Fitting a minibinder to the methionine-rich face of PCu(A)C

One methionine of the copper chaperone PCu(A)C from Burkholderiales sat on an exposed strand, offering a binder both a backbone to pair with and a flexible, greasy side chain to lean on. Around it lay more methionines, histidines and a few charged residues. This face was the target for a 79-residue minibinder. The structures and outcomes described here were all computed, with no affinity measurements behind them.

Target sequence: MVVSDAWARPTVAGQPSGAAYLAIENRGQAADKLIAAQLPQANSTELHNMAMEGTVMRMRSVDGVELPPGQTVRLKPGGLHLMLLGLKTPLKTGESLPLTLRFQHAGELTVPLTVGPAPTATAPSHGHGQGHGTQDRPHHSHR

Starting binder: RRRIVKSFEITVRGSDRRTSTRPEIRFSGRVQRVIEESKSESELLERMELLMEKFAGILHRRGIRDIEIEIRFTFVERQ

Co-folded model of the target and the binder:
Amino acid sequence: MVVSDAWARPTVAGQPSGAAYLAIENRGQAADKLIAAQLPQANSTELHNMAMEGTVMRMRSVDGVELPPGQTVRLKPGGLHLMLLGLKTPLKTGESLPLTLRFQHAGELTVPLTVGPAPTATAPSHGHGQGHGTQDRPHHSHR
Amino acid sequence: RRRIVKSFEITVRGSDRRTSTRPEIRFSGRVQRVIEESKSESELLERMELLMEKFAGILHRRGIRDIEIEIRFTFVERQ
């Protein structure tokens, strides 16, 4: 299993819940399933799916996220996600938190969960080095 | 053509292990200006996900498990 782009929205003090997102690539030849997740700052974590069907949006827990061999499954806003329940402390922008994932067959894997905005597609290498990701030149300091 | 959300109805279901019941709660509300951005359905989904996240957190704190949330929208055409 290769997990990438693990992130969560920041939360404010007293906010009881949050959501986390990530991408999972099953590089094996057999199907697997994400069945659980744990984060020290949450009392529990649930796997949820969100979908829009016509004029109805539904969110429900799922028993697991199927991971077909050779495929990347994305947990993203508006779809599959990790619901972080019973937050003990706020999730602060810039934090890196240990997210432990449990797979039905592959066992446990701990990855860094970055608190902040969704990772952008322009920053990471796409496996061959695009050479023009962020140039670290945006002028956000003009405030 | 963009759609404006006129109203919504939220139905929340879950399991209360303490009472061995399956409560169902319904809310409704009116939202007339909250969702007027470009790509309105995408931003609607994101805003509603945050709302559902808050409801799930509140209910989980109350001991409710296996939470399912359904939001039914009523859309209107921009006049």
């Amino acid at each position: 299993m290769v997990v990438s782009d693990a992130w969560a929205r920041p939360t404010v003090a007293g906010q009881p819940s949050g959501a986390a997102y990530l991408a999972i690539e099953n590089r094996g030849q057999a199907a697997d399933k994400l069945i659980a997740a744990q984060l020290p700052q949450a009392n529990s974590t649930e796997l949820h799916n969100m979908a829009m069907e016509g004029t109805v949006m539904r969110m429900r827990s799922v028993d697991g996220v199927e991971l077909p061999p050779g495929q990347t499954v994305r947990l993203k806003p508006g779809g599959l996600h990790l619901m972080l329940l019973g937050l003990k402390t706020p999730l602060k922008t810039g934090e890196s938190l240990p997210l432990t994932l449990r797979f039905q067959h592959a066992g446990e894997l701990t990855v860094p969960l970055t608190v902040g905005p969704a990772p952008t597609a322009t920053a990471p290498s796409h496996g061959h080095g695009q050479g023009h990701g962020t140039q670290d030149r945006p002028h956000h300091s003009h405030r | 053509r963009r759609r404006i959300v006129k109203s919504f109805e939220i139905t929340v279901r879950g399991s209360d292990r303490r009472t061995s019941t399956r409560p169902e709660i319904r809310f409704s509300g009116r939202v007339q200006r909250v969702i007027e951005e470009s790509k309105s359905e995408s931003e609607l989904l994101e805003r509603m996900e945050l709302l559902m996240e808050k409801f799930a957190g509140i209910l989980h704190r109350r001991g409710i498990r296996d939470i399912e949330i359904e939001i039914r929208f009523t859309f209107v055409e921009r006049q």

That methionine was target M57. In the starting model, binder I69, I71 and F73, on the second strand, made backbone hydrogen bonds to target M59, M57 and T55, respectively. The binder's second helix lay alongside, with its own M52 nestled among target M50, M57, R58 and M59. Each trial altered the incumbent, the best design up to that point, and was compared with it.

Trial 1, I69L+F73Q, came out behind in the prediction. Both strand positions kept their backbone hydrogen bonds, but the leucine no longer packed against target M59, and the glutamine lay against target T55 where the phenylalanine had touched target M52. Binder L45 also lost contact with that methionine. Thinner hydrophobic packing was a plausible cause, though neither substitution could be blamed alone.

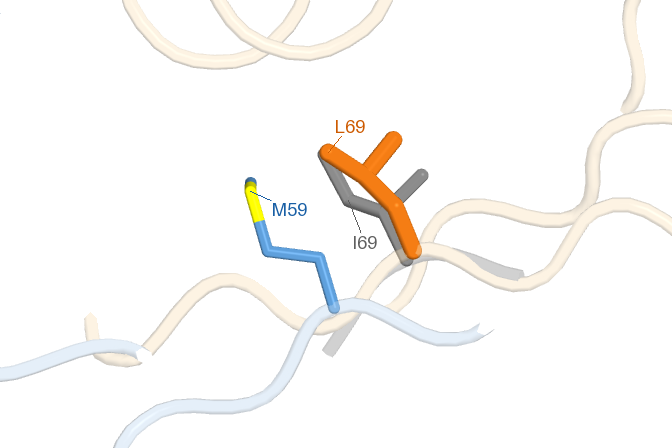
I69L beside target M59, with the old side chain in gray, the new one in orange and the target in blue. In every panel, a dashed line is a polar contact in that particular model; only those that persist from model to model count as bonds in the text.

Trial 2, E46R+I71P, underperformed in silico. Binder E46, on the second helix, had only grazed target P77, and arginine found no steady partner. Proline lacks a backbone amide hydrogen, and position 71 lost its hydrogen bond to target M57. The pose shifted, and binder I69 lost its bond to target M59 too. The helix picked up some new contacts, which apparently could not make up for the disrupted strand pairing.

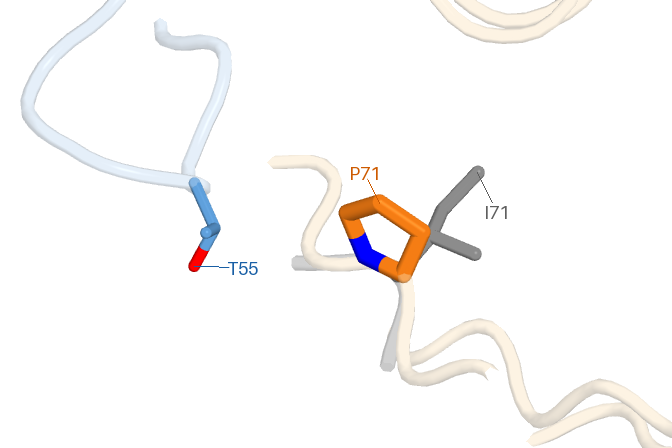
I71P near target T55, with the old binder laid onto the new pose.

With E49L+F73Y in trial 3, predicted binding was weaker. Binder E49, on the second helix, had hydrogen-bonded to target Y21 and the backbone of G78 while packing against M50 and P77. Leucine, with no polar tip, kept only the M50 contact. The tyrosine at 73 preserved the backbone bond but traded packing on target M52 for T55, so either substitution could have contributed.

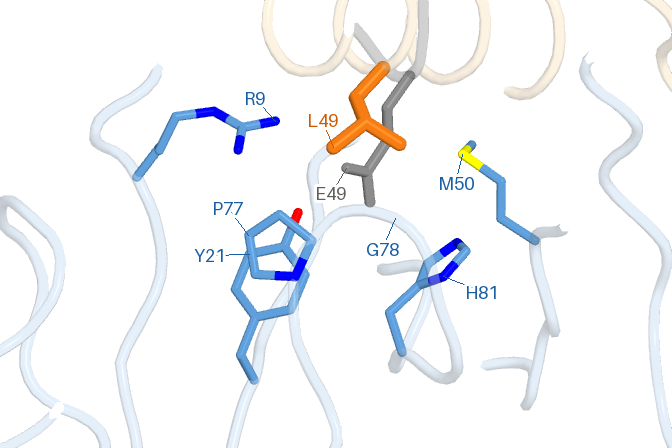
E49L with target Y21, M50, P77 and G78.

Trial 4, A56Y+I71V, came out ahead in the prediction. The alanine on the second helix had scarcely reached target M59 and M83. Tyrosine packed against both, as well as target E46, H48 and L85, and hydrogen-bonded to E46 and H48. A ring with a hydroxyl tip seemed well suited to this partly greasy, partly polar patch. Valine kept the backbone bond to target M57, although binder I69 lost its packing on target M59. The contacts pointed to the tyrosine as the likelier source of the gain, and both substitutions were carried forward.

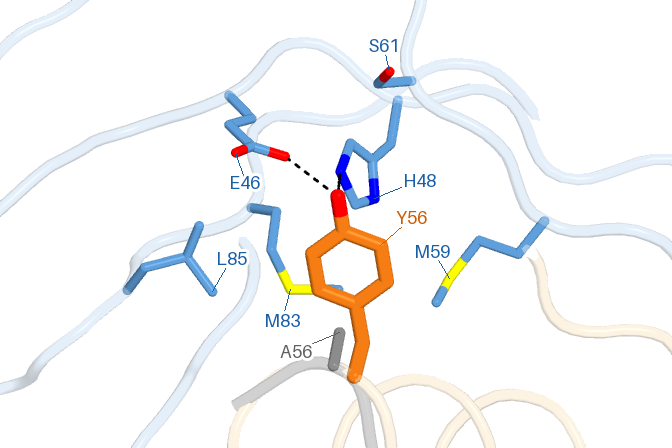
A56Y among target E46, H48, M59, M83 and L85.

Trial 5, E53D+V71A, finished about level in the prediction. On the second helix, the shorter aspartate kept packing on target M83, gave up a backbone hydrogen bond to target S17, and gained a hydrogen bond to H81 and contact with M59. Alanine at 71 still paired with target M57, suggesting that this bond needed little from the side chain. The incumbent stayed.

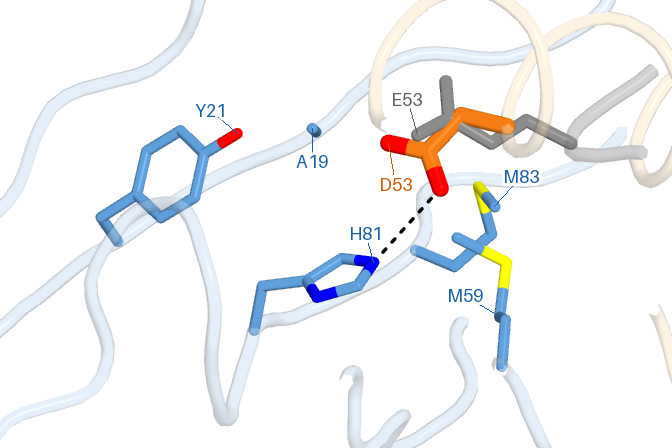
E53D with target M59, H81 and M83.

In trial 6, H60F+V71Q underperformed in silico. Phenylalanine, late in the second helix, rested on target L85 just as histidine had, and glutamine retained the backbone bond to target M57. The contacts did not explain the loss.

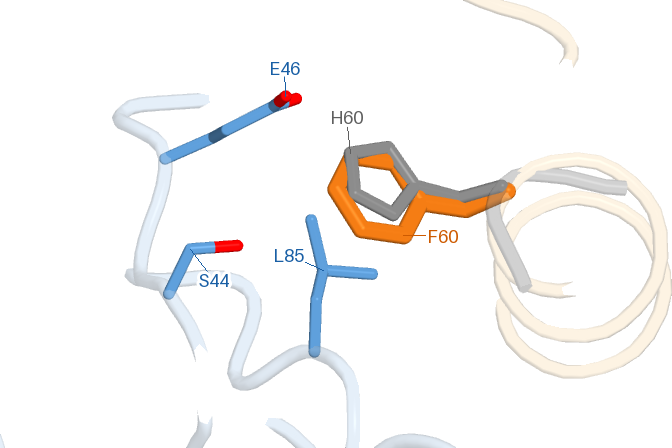
H60F near target S44, E46 and L85.

Y56H+V71W, in trial 7, gave weaker predicted binding. Histidine kept the hydrogen bonds to target E46 and H48 and most of the packing, but no longer packed against E46. Tryptophan held the strand pairing with target M57 without adding contacts of its own, while binder E68 gained one with target R60. The smaller ring at 56 may have filled its site less well, or the bulk at 71 may have been awkward.

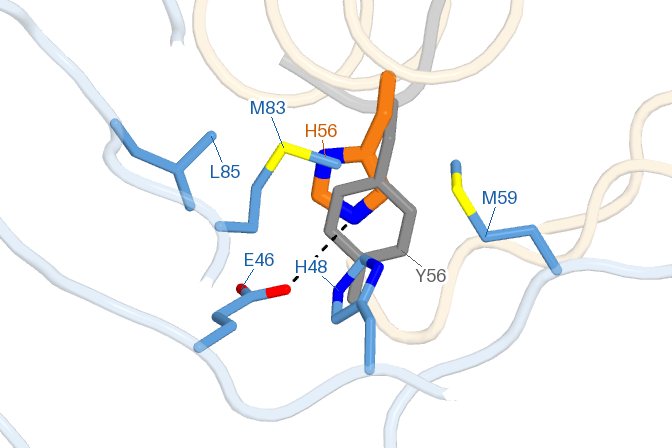
Y56H with target E46, H48, M59, M83 and L85, with the old binder laid onto the new pose.

Trial 8, M52R+R72K, fell behind in the prediction. Arginine at binder position 52 formed hydrogen bonds to target H48 and H81, but of the methionine's packing partners it kept only M59, losing M50, M57 and R58. Binder Y56 also lost contact with target M59. On the strand, lysine lay against target V56 as arginine had. The new polar bonds were probably a poor exchange for a well-fitted hydrophobic side chain.

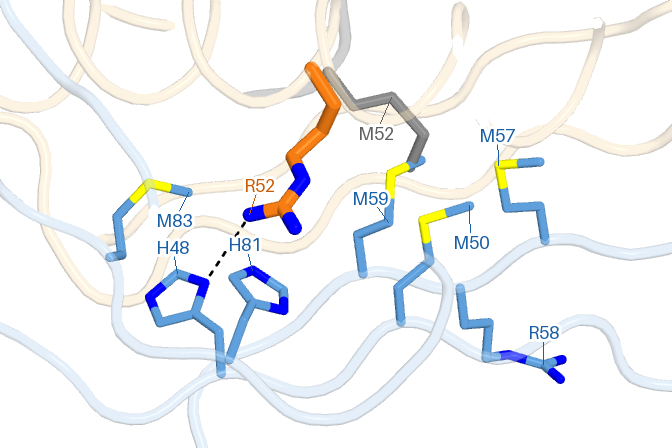
M52R among target H48, M50, M57, R58, M59 and H81.

Trial 9, R30L+L45Y, outperformed the incumbent in silico. Position 30, on the binder's first helix, had no steady target contact before or after. At position 45 on the second helix, the incumbent's leucine touched only target M57, whereas tyrosine reached target M52 as well. Aromatic rings pack well against methionine sulfur, which could explain the gain, though an indirect effect of R30L remained possible. Both substitutions were kept.

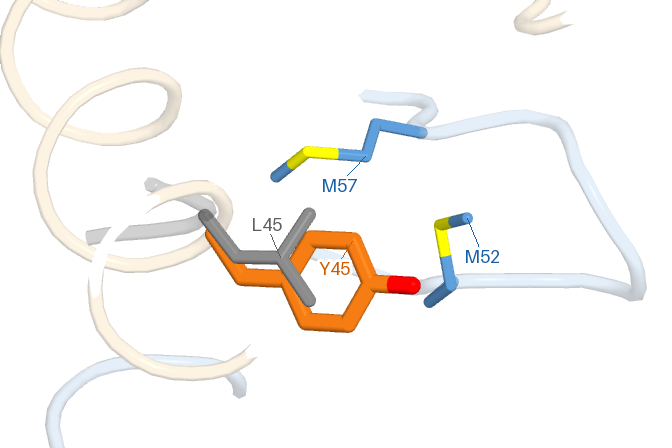
L45Y against target M52 and M57.

For E49L+V71R in trial 10, predicted binding was weaker. Leucine packed against target M50, P77 and G78 but could not make the glutamate's hydrogen bond to the G78 backbone. Arginine kept the strand pairing and added packing on target M57. Elsewhere, binder Y45 and F73 both lost target M52, and binder R13 came close to the like-charged target R58. Any of these changes might have been costly.

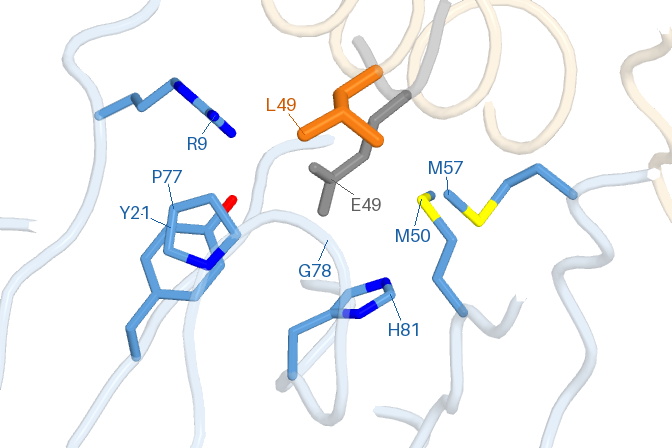
E49L with target M50, M57, P77 and G78.

Trial 11, E49L+R72P, came out far behind in the prediction. Leucine again lacked the hydrogen bond to target G78, this time packing against M50, M57 and G78. Proline barely brushed target V56, on which the arginine had rested, and binder F75 lost target T55. Since the other designs with E49L had fallen less far, proline's poor fit in a paired strand probably added to the damage.

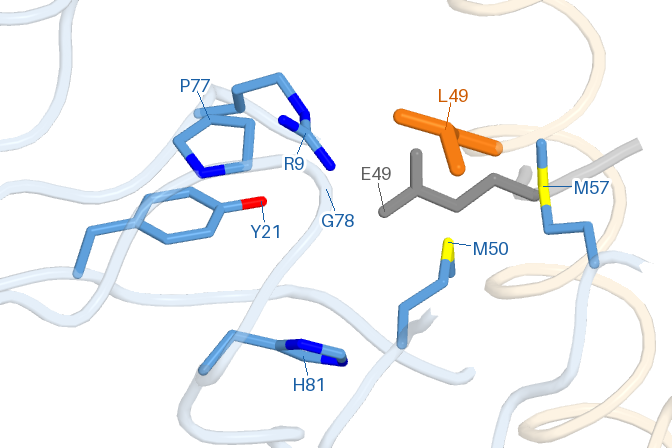
E49L beside target M50, M57, P77 and G78.

In trial 12, M52K+I69M underperformed in silico. Much like arginine before it, lysine at binder position 52 hydrogen-bonded to target H48 and H81 and abandoned M50, M57 and R58, packing instead on M59 and M83. Binder Y56 again lost target M59. The methionine at 69 kept its backbone bond and added packing on target M59, but that seemed too little to offset a charge in this greasy site.

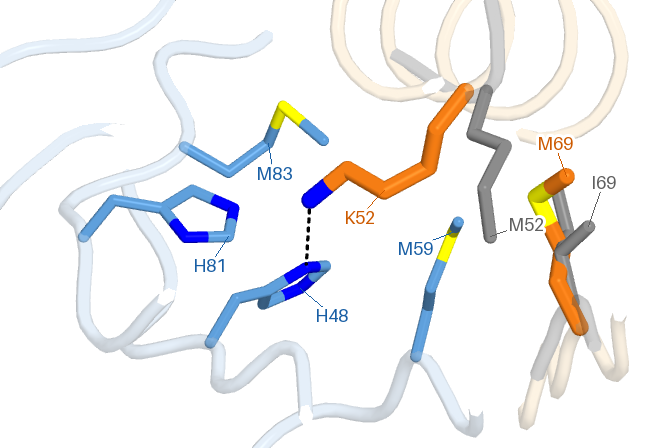
M52K+I69M with target H48, M59, H81 and M83, with the old binder laid onto the new pose.

Trial 13, Y56F+R72Y, gave weaker predicted binding. Phenylalanine still packed against target H48, M59, M83 and L85, but without the hydroxyl it lost the hydrogen bonds to E46 and H48, along with the packing on E46. Tyrosine at 72 kept the contact with target V56. Together with the histidine variant, this suggested that position 56 benefited from both tyrosine's reach and its polar tip, although neither variant was tested alone.

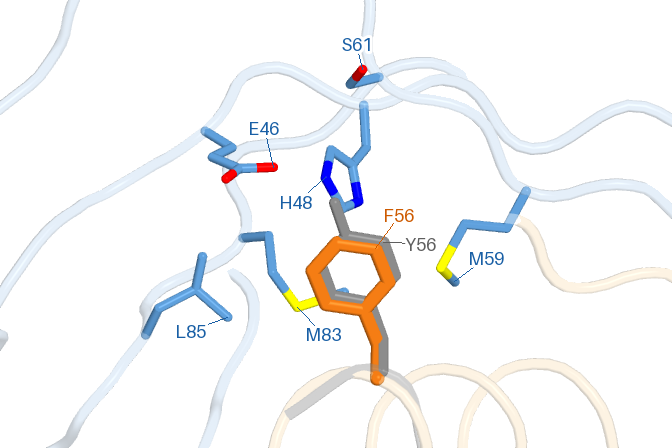
Y56F among target E46, H48, M59, M83 and L85.

M52I+R61Y came out behind in the prediction in trial 14. Isoleucine at binder position 52 held on to target M50 and M57 but missed R58 and M59, so hydrophobicity without methionine's length and flexibility appeared insufficient. Tyrosine at 61, late in the same helix, touched target P16 as arginine had. Binder E53 also lost its backbone hydrogen bond to target S17.

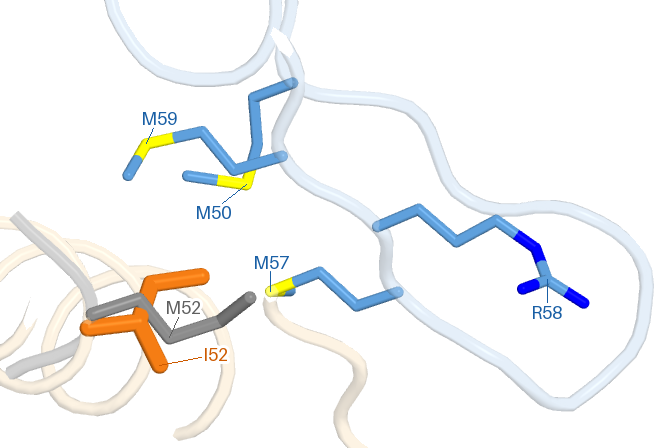
M52I with target M50, M57, R58 and M59.

Trial 15, G57Y+I69L, underperformed in silico. The glycine on the second helix had barely met the target, and tyrosine packed against target P16, S17, L85 and G86. Along the same helix, however, binder E49 lost target P77, L50 lost target R9, and E53 lost its bond to target S17. Leucine at 69 kept the strand pairing. The large ring may have nudged the helix out of its seat.

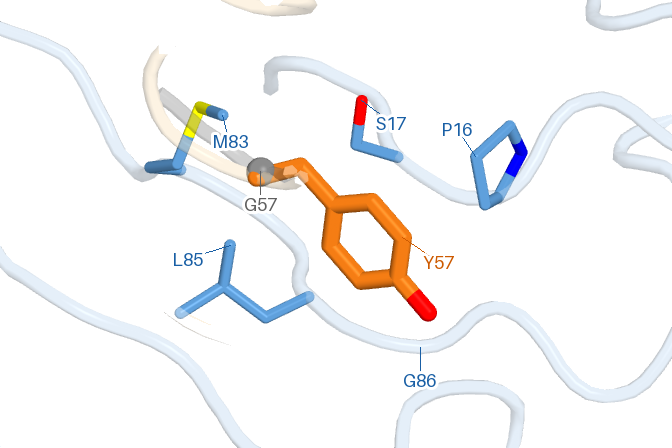
G57Y near target P16, S17, L85 and G86, with the old binder laid onto the new pose.

With R22E+E53Q in trial 16, predicted binding was stronger. Position 22, on the first helix, made no steady target contact in either form. Glutamine at 53 gave up the salt bridge that glutamate made with target R9 in the incumbent, kept the S17 bond and M83 packing, and added hydrogen bonds to target Y21 and H81. Binder F73 lost contact with target M52. An amide can both donate and accept hydrogen bonds, which may have suited these neighbors, though R22E could also have contributed. Both substitutions were carried forward.

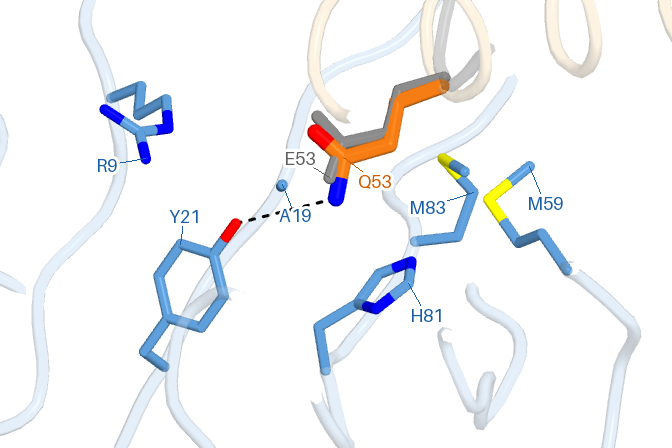
E53Q with target R9, Y21, H81 and M83.

That design was the best overall, carrying R22E+R30L+L45Y+E53Q+A56Y+I71V. It came out far ahead of the starting binder in the prediction, with a confidently modelled interface.

Final binder: RRRIVKSFEITVRGSDRRTSTEPEIRFSGLVQRVIEESKSESELYERMELLMQKFYGILHRRGIRDIEIEVRFTFVERQ

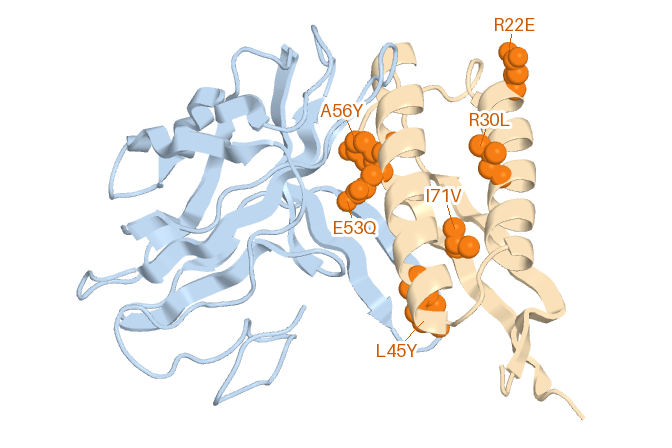
The whole final complex, with the target in pale blue, the binder in pale orange and the side chains that differ from the start as orange spheres.

Because substitutions came in pairs, the lessons for single positions remained inferences. The predictions favored a binder strand whose positions 69, 71 and 73 paired with the backbone of target M59, M57 and T55. A small side chain sufficed at 71, and binder E68 and E70 formed salt bridges with target R58 in the final model.

On the helix, the predictions favored an aromatic ring at 45 over target M52 and M57, a glutamate at 49 to bond with the backbone of target G78, and a long, flexible, uncharged methionine at 52. They also favored glutamine at 53, reaching target Y21 and H81, and tyrosine at 56, covering target M59, M83 and L85 while bonding to E46 and H48. They argued against proline in the pairing strand, leucine at 49, a positive charge or a shorter branched side chain at 52, and a bulky ring in place of the binder's glycine at 57.